Review of nanobody designs against a Burkholderiaceae AraC family transcriptional regulator

The binder, a nanobody (VHH), covered a mostly helical surface of its target, an AraC family transcriptional regulator from Burkholderiaceae. This surface joined the target's N-terminal segment to helices farther along the chain, and mixed hydrophobic side chains with a few polar ones. All structures and effects on binding here were computed, not measured, with each outcome reflecting how favorably a predicted interface was judged.

Target sequence: MPSGWLALAADARLGPSVQAVLQAPEKPWTVESLGDTSAMSRATYARHFRERAGMSVGAFVAQIRMMHACALLQDTQRGQAEIGQAVGYQSEAAFGKAFRAVLGTTPGRWRRAQRES

Starting binder: QVQLVETGGGLVQAGGSLRLSCAASGNISSINIMGWFRQAPGKQRELVAAINMFDNTNYADSVKGRFTISRDNTKGSVYLQMNSLKPEDTAVYYCAANRIGSSLLSFDYWGRGTQVTVSS

Predicted complex (target, then binder):
Amino acid sequence: MPSGWLALAADARLGPSVQAVLQAPEKPWTVESLGDTSAMSRATYARHFRERAGMSVGAFVAQIRMMHACALLQDTQRGQAEIGQAVGYQSEAAFGKAFRAVLGTTPGRWRRAQRES
Amino acid sequence: QVQLVETGGGLVQAGGSLRLSCAASGNISSINIMGWFRQAPGKQRELVAAINMFDNTNYADSVKGRFTISRDNTKGSVYLQMNSLKPEDTAVYYCAANRIGSSLLSFDYWGRGTQVTVSS
């Protein structure tokens, strides 16, 4: 079975939790809360998730949040702090750190690169 | 709105190679996943390969090791390198894409398809 986003979405037990994160990425998702949506214990959920996704729950949530942040950066004039809050970060600093960790650049630099391309 | 245009299909002998290209236009910033589906006569359309904006890839088991999906960061283009082609790879190949925020299993945009025919 391939790993990744599609494998997660196709999994009968993980699919609902994946959809929940997609619909509301800003919520404070945890392994426990996502396990509850999938009728699994925390330990079972974390193991199954890593096997299917090839990444931790936290890394997946961060990717989804950054996906939405990129759309907002490109499609709106909203500031970085506002965008960070909209996708679930408590501060502009936390958002910037996560954005750099996932995308390898700052939100501002990323925005300029998309608009100049 | 996003439009997808496939090129690169054609007739090839078994064991050969083809490279399919898909160019996206329109509101390409809204795209999360792009990929390739195929449909042979009398069969259901099936996923071949997909890639997301973070370069995570997925492949059908039947094409692993033979096909490679890749993308161009800046142009909204996706490519499928098909090596070691077999007659059972004969199908119409469709480029497809979904939007940020959609279910990961539903694809919102589809190309018209390009025929790939592999002769024995």

Numbering runs sequentially along each chain and follows no antibody scheme. The starting binder served as the first working design.

1. The first candidate was N52H+L104M. Binder N52, in CDR2, had rested against target W5, while L104, in CDR3, had touched target W5, A9 and L22. As a result of the pair, predicted affinity fell sharply. The binder could no longer be placed on the target with confidence, so there were no new contacts to read and neither edit could be singled out. Both were dropped.

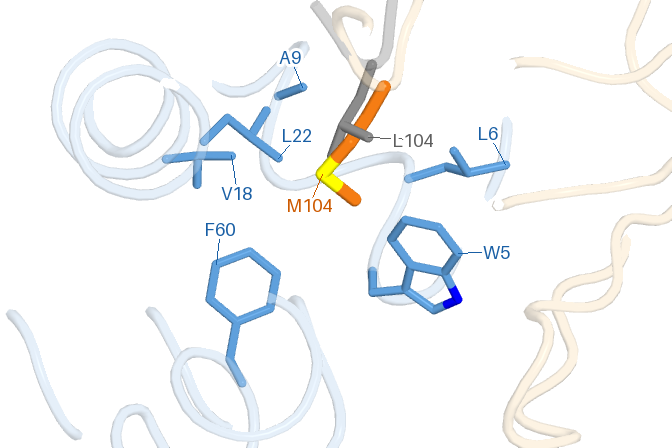
Binder edit L104M is shown with the old side chain in gray, the new one in orange, and target residues including W5, A9 and L22 in blue. Here and below, any dashes link polar atoms that lie close in one sampled model; a bond that most other predictions lack is treated as absent in the text.

2. N56Y replaced a CDR2 asparagine that had only grazed target W5, M55 and Q63. The prediction marked this as probably a worse binder. The tyrosine lay against target M55, and binder N52 gained a hydrogen bond to target Q63, but binder F54 and L104 lost their respective contacts with target W5 and A9. Accommodating the ring may have cost more packing than it added. N56 was retained.

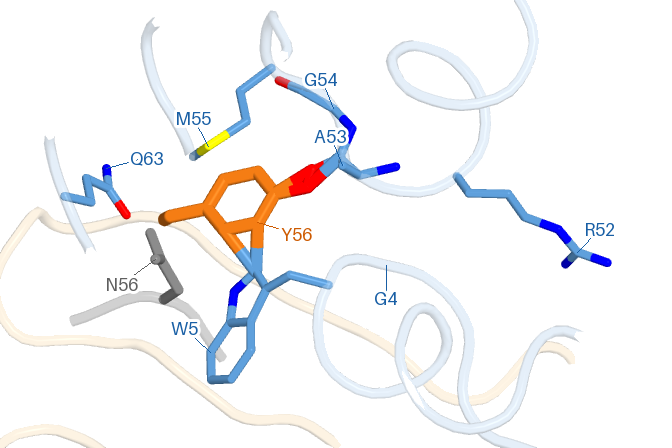
Binder edit N56Y is shown with target W5, M55 and Q63.

3. N58D changed a CDR2 residue that had touched target L6 and hydrogen-bonded to the backbone of target S3. The computed call was that it enhanced binding. The aspartate hydrogen-bonded to the target backbone at S3, G4, W5 and L6 and sat against P2, G4 and L6. Binder N56 and the T57 backbone also engaged target W5, and binder D61 bonded to target S3, although F54 and L105 each gave up some packing. The start of a helix exposes backbone NH groups, which probably suited a carboxylate better than a neutral amide. N58D entered the working design.

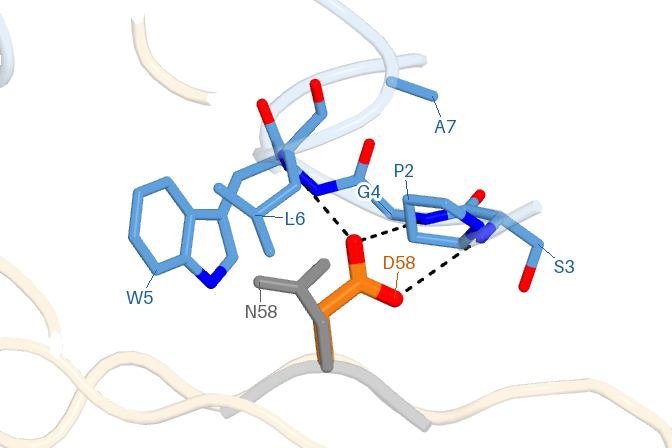
Binder edit N58D is shown beside the target stretch from P2 to A7.

4. N52F put an aromatic ring in place of the binder asparagine lying against target W5. With this edit, predicted binding came out much weaker than for the working design. The phenylalanine reached target W5 and L6, but binder I33 and the T57 backbone lost hold of W5, and framework L47 left target P2. The larger side chain seemed to make its contacts at its neighbors' expense, and it was not kept.

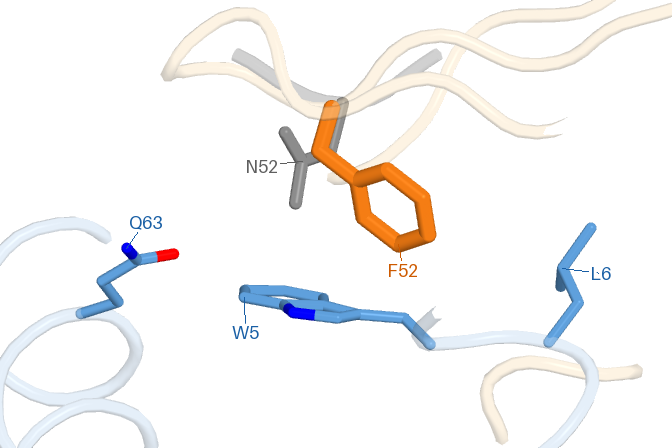
Binder edit N52F is shown with target W5, L6 and Q63.

5. F54T altered the CDR2 phenylalanine that had nestled among target Q63, M66, M67, V102 and L103. So edited, the binder was expected to bind far less strongly. No reliable bound arrangement emerged. A small, polar threonine presumably could not cover this largely hydrophobic patch as the ring had, and F54 stayed.

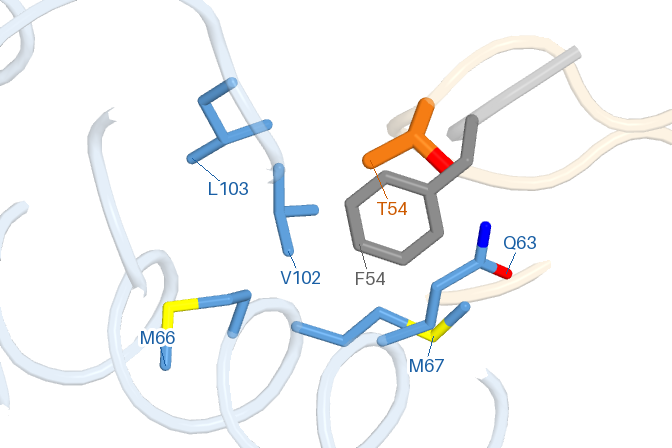
Binder edit F54T is shown with target Q63, M66, M67, V102 and L103.

6. N52L exchanged the binder asparagine next to target W5 for a nonpolar residue of similar size. Modelled affinity dropped steeply as a result. The binder's placement became uncertain, leaving no contacts to explain the loss. Since leucine added little bulk, the asparagine's polarity or flat amide shape may have mattered as well as its size. The edit was set aside.

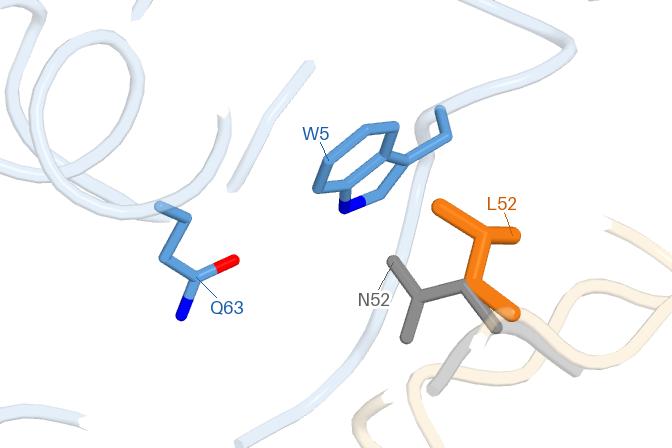
Binder edit N52L is shown with target W5 and Q63.

7. A50N+L104I combined edits in CDR2 and CDR3. Binder A50 had scarcely reached target L6, and L104 had lain against target W5, A9 and L22. This candidate was predicted to be a better binder. In a shifted pose, N50 met target L6, and I104 touched target W5, L6 and L22. Binder F54 and N56 engaged target W5, while binder S29 moved from target Q74 and D75 to Q114. A closer fit around W5 and L6 may have been responsible, but the gain could not be assigned to either edit alone. Both were carried forward alongside N58D.

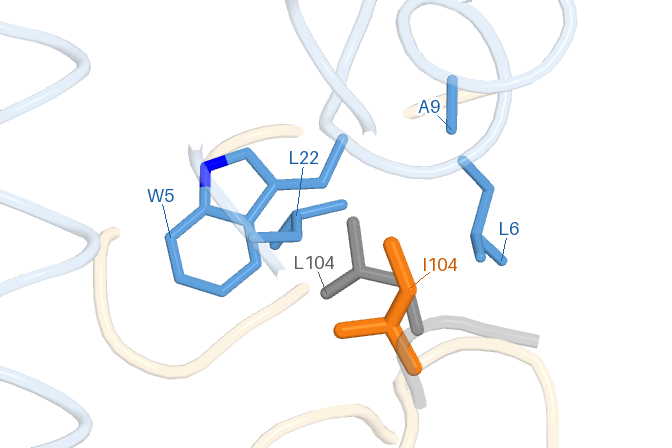
Binder edit L104I is shown with target W5, L6, A9 and L22, with the old binder laid onto the new pose.

8. S29T added a methyl group to the CDR1 serine that had hydrogen-bonded to target Q114. The predicted call was essentially no change in binding. Threonine kept that bond, packed against Q114 and bonded to target S117, while binder Y59 touched target M1. These additions lay near the ends of the target chain, where exposure and mobility may have made them worth little. The working design kept S29.

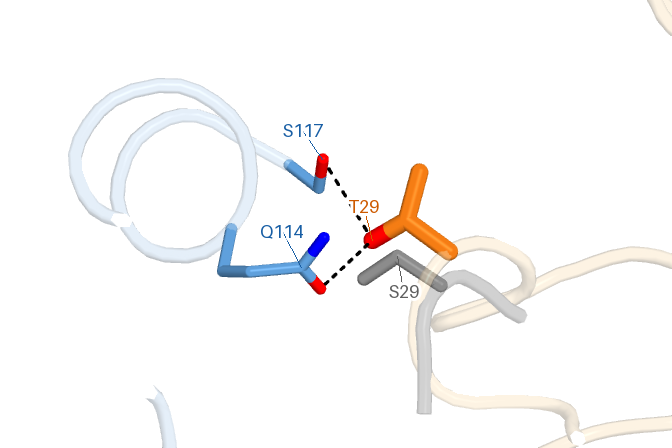
Binder edit S29T is shown with target Q114 and S117.

9. N52F+M53W enlarged adjacent CDR2 residues. Binder N52 had by now been only brushing target W5, and M53 had rested on target M67. With both edits, computed binding came out far weaker than for the working design, and the complex had no dependable geometry. N52F had been damaging alone in candidate 4 and might have sufficed here, so the tryptophan's own effect remained unknown. Neither edit was adopted.

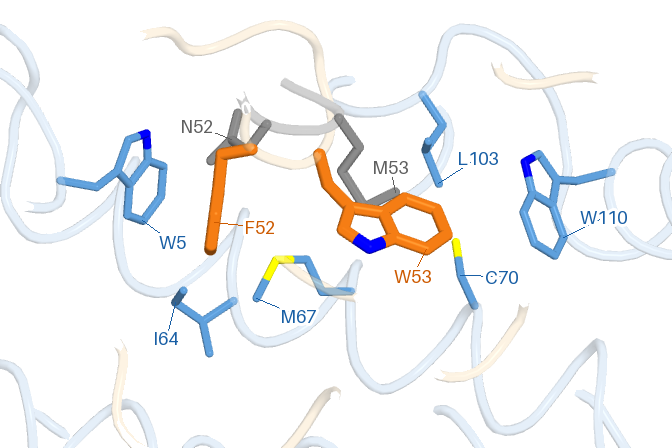
Binder edits N52F+M53W are shown with target W5, M67, C70, L103 and W110.

10. G101Y placed a large side chain on a CDR3 glycine that had made glancing contact with target M67 and A71. The edited binder was expected to hold the target much less strongly. The tyrosine lay against target A71 and D75 and hydrogen-bonded to the A71 backbone. However, binder R99 lost its salt bridge to target D75, and binder I100 came away from target C70 and W110. The ring may have displaced these neighbors, or the loop may have needed glycine's backbone freedom. G101 remained.

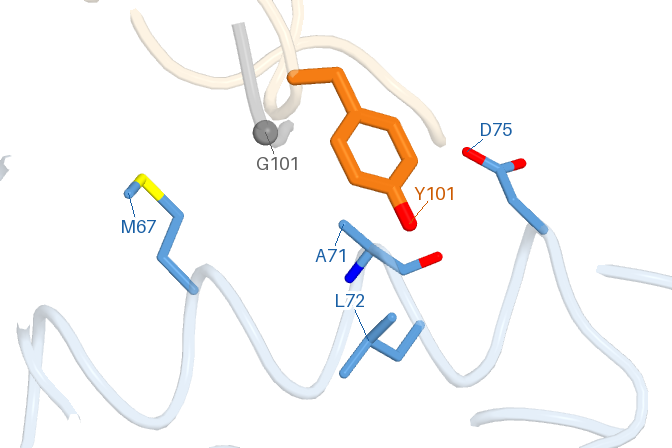
Binder edit G101Y is shown with target M67, A71, L72 and D75.

11. I104G removed the CDR3 side chain that had touched target W5, L6 and L22. The result was a large decrease in predicted affinity, with no trustworthy placement of the binder. Glycine probably left this hydrophobic patch uncovered and may also have loosened the loop. The isoleucine was kept.

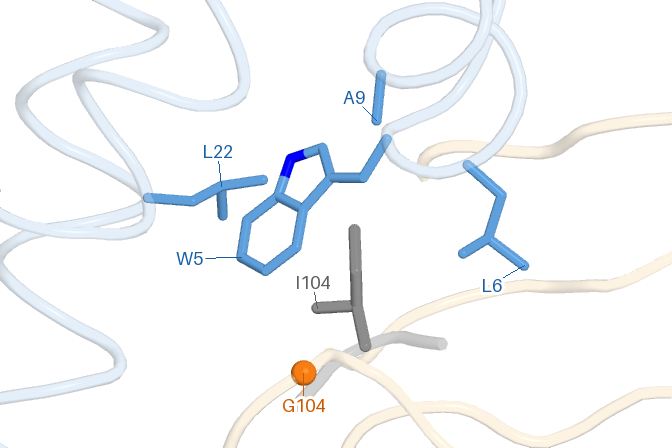
Binder edit I104G is shown with target W5, L6, A9 and L22, with the variant laid onto the earlier design's pose.

12. M53V shortened the CDR2 methionine that had leaned on target M67. The computed verdict was a much worse binder. The bound position was too uncertain to yield contacts. Valine is also hydrophobic, so the loss suggested a need for methionine's reach and flexibility, or a poor tolerance for branching close to the backbone. The working design was unchanged.

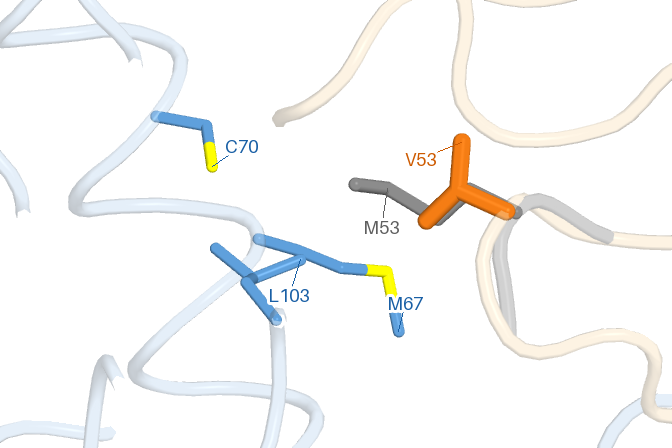
Binder edit M53V is shown with target M67, C70 and L103.

13. I100Y replaced the CDR3 isoleucine that had sat against target M67, C70, A71 and W110. The prediction was that it greatly reduced binding. Tyrosine retained target M67, C70 and A71 but lost W110, and binder S29 switched its hydrogen bond from target Q114 to Q74. Binder N32 and L105 gained some packing. These modest changes did not explain so large a loss, though the long, rigid side chain may have fitted poorly. I100 stayed.

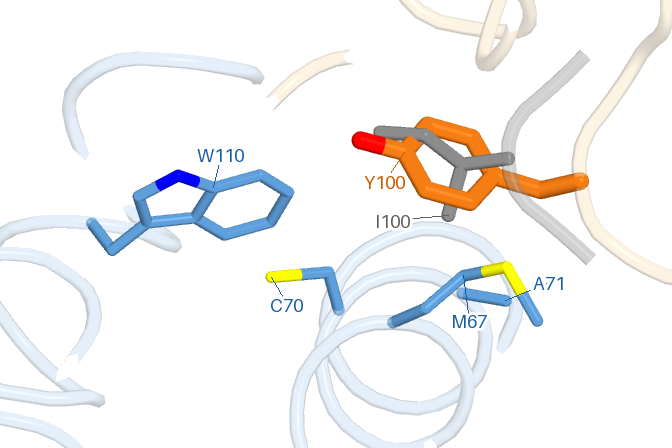
Binder edit I100Y is shown with target M67, C70, A71 and W110.

14. N32R lengthened a CDR1 residue that had only skimmed target W5 and M67. With the arginine, predicted binding came out stronger than for the working design. R32 packed against both residues, binder I33 regained target W5, and binder S29 returned from target Q114 to Q74 and D75. The gain came despite the loss of binder R99's salt bridge to target D75 and of I100's contact with target C70. Arginine formed no salt bridge of its own, so its long chain and flat end group probably helped through packing. N32R joined the working design.

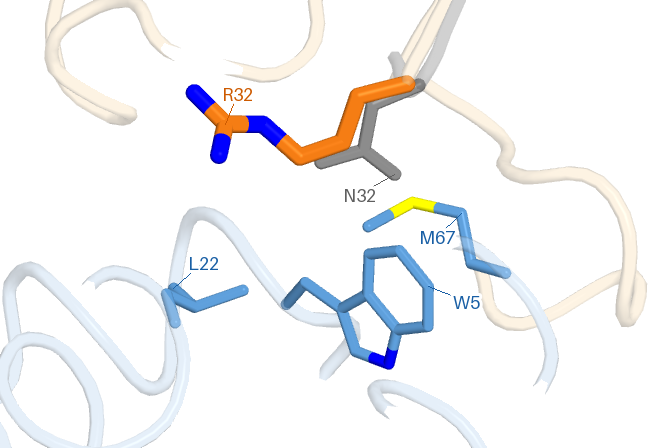
Binder edit N32R is shown with target W5, L22 and M67, with the old binder laid onto the new pose.

15. D58G+I104G stripped away two binder side chains. D58 had hydrogen-bonded to the target backbone at G4, L6 and A7, and I104 had been touching target A9 and L22. Edited this way, the binder was expected to bind far less strongly. The pose moved, G58 only just reached target P2 and S3, and G104 made no lasting contact. Binder S29 also left target Q74 and D75. Both removals plausibly contributed, but I104G alone had been very costly in candidate 11, so the share due to D58G was unresolved. The pair was discarded.

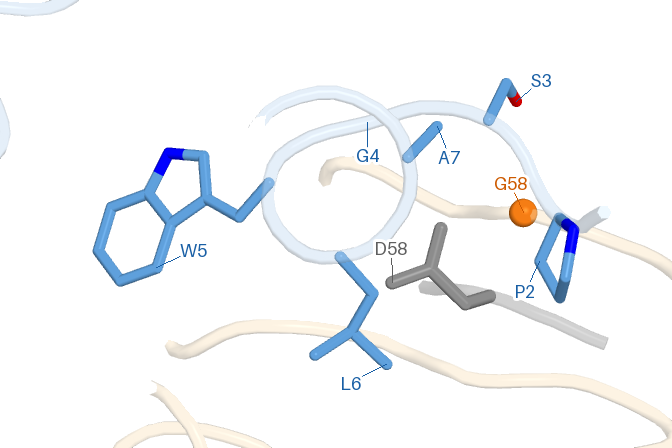
Binder edit D58G is shown beside the target stretch from P2 to A7.

16. I104S put a small polar residue where the binder's isoleucine had met target A9 and L22. Predicted affinity decreased greatly as a result. Serine found no stable partner on the target. Binder R32 and N56 lost their packing and hydrogen bond, respectively, with target W5, and binder L47 lost target L6. As with glycine, the likely cause was missing hydrophobic bulk, which seemed to support nearby contacts too. I104 was retained.

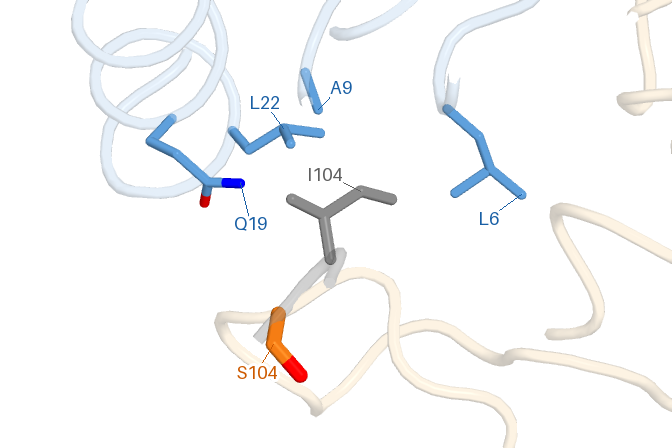
Binder edit I104S is shown with target L6, A9, Q19 and L22.

17. F54L substituted an aliphatic side chain for the binder ring lying against target W5, Q63, V102 and L103. The prediction marked it as probably a far worse binder. Leucine kept target W5, Q63 and V102 but fell short of L103. Binder R32 also lost target W5, and the backbone hydrogen bond between binder T57 and target G4 disappeared. Together with F54T, this suggested that the site needed the ring's size and shape as well as its hydrophobicity. The edit was not adopted.

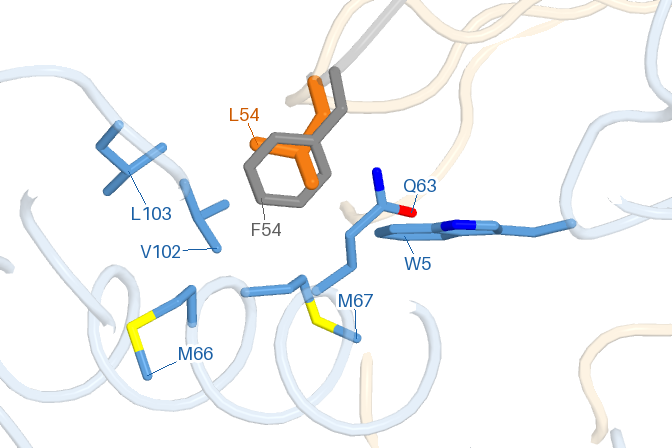
Binder edit F54L is shown with target W5, Q63, V102 and L103.

The best design overall was candidate 14, which carried N32R+A50N+N58D+L104I. It was predicted to bind far better than the starting binder, and its interface was modelled with confidence.

Final binder: QVQLVETGGGLVQAGGSLRLSCAASGNISSIRIMGWFRQAPGKQRELVANINMFDNTDYADSVKGRFTISRDNTKGSVYLQMNSLKPEDTAVYYCAANRIGSSILSFDYWGRGTQVTVSS

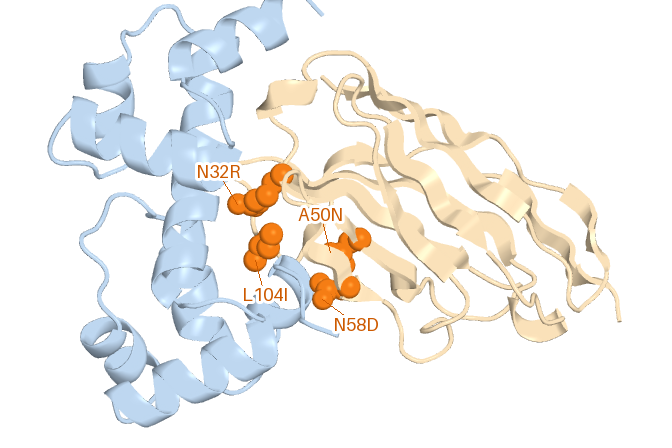
The whole final complex is shown with the target in pale blue, the binder in pale orange, and the side chains of N32R+A50N+N58D+L104I as orange spheres.

The predictions favored a binder that gripped the start of the target's N-terminal helix and covered the hydrophobic surface beside it. Aspartate at binder position 58 suited the target backbone from G4 to A7, and arginine at binder position 32 had the reach to span target W5 and M67. Binder position 104 called for a branched hydrophobic residue against target A9 and L22. Isoleucine served there in the best design, although its advantage over leucine was seen only together with binder N50, which faced target L6. Across the rest of the site, the predictions favored the binder's aromatic F54 against target Q63, V102 and L103, with flexible M53 and aliphatic I100 against target M67.

They also favored leaving binder N52, N56 and G101 alone. Aromatic rings at those positions made new contacts while others were lost, and even leucine was poorly tolerated at 52. The other binder edits to avoid were smaller residues at 54, valine at 53, tyrosine at 100, and glycine or serine at 104. Extra contacts near the target's chain ends brought no predicted benefit, whereas every predicted gain came with added contact around target W5 and L6.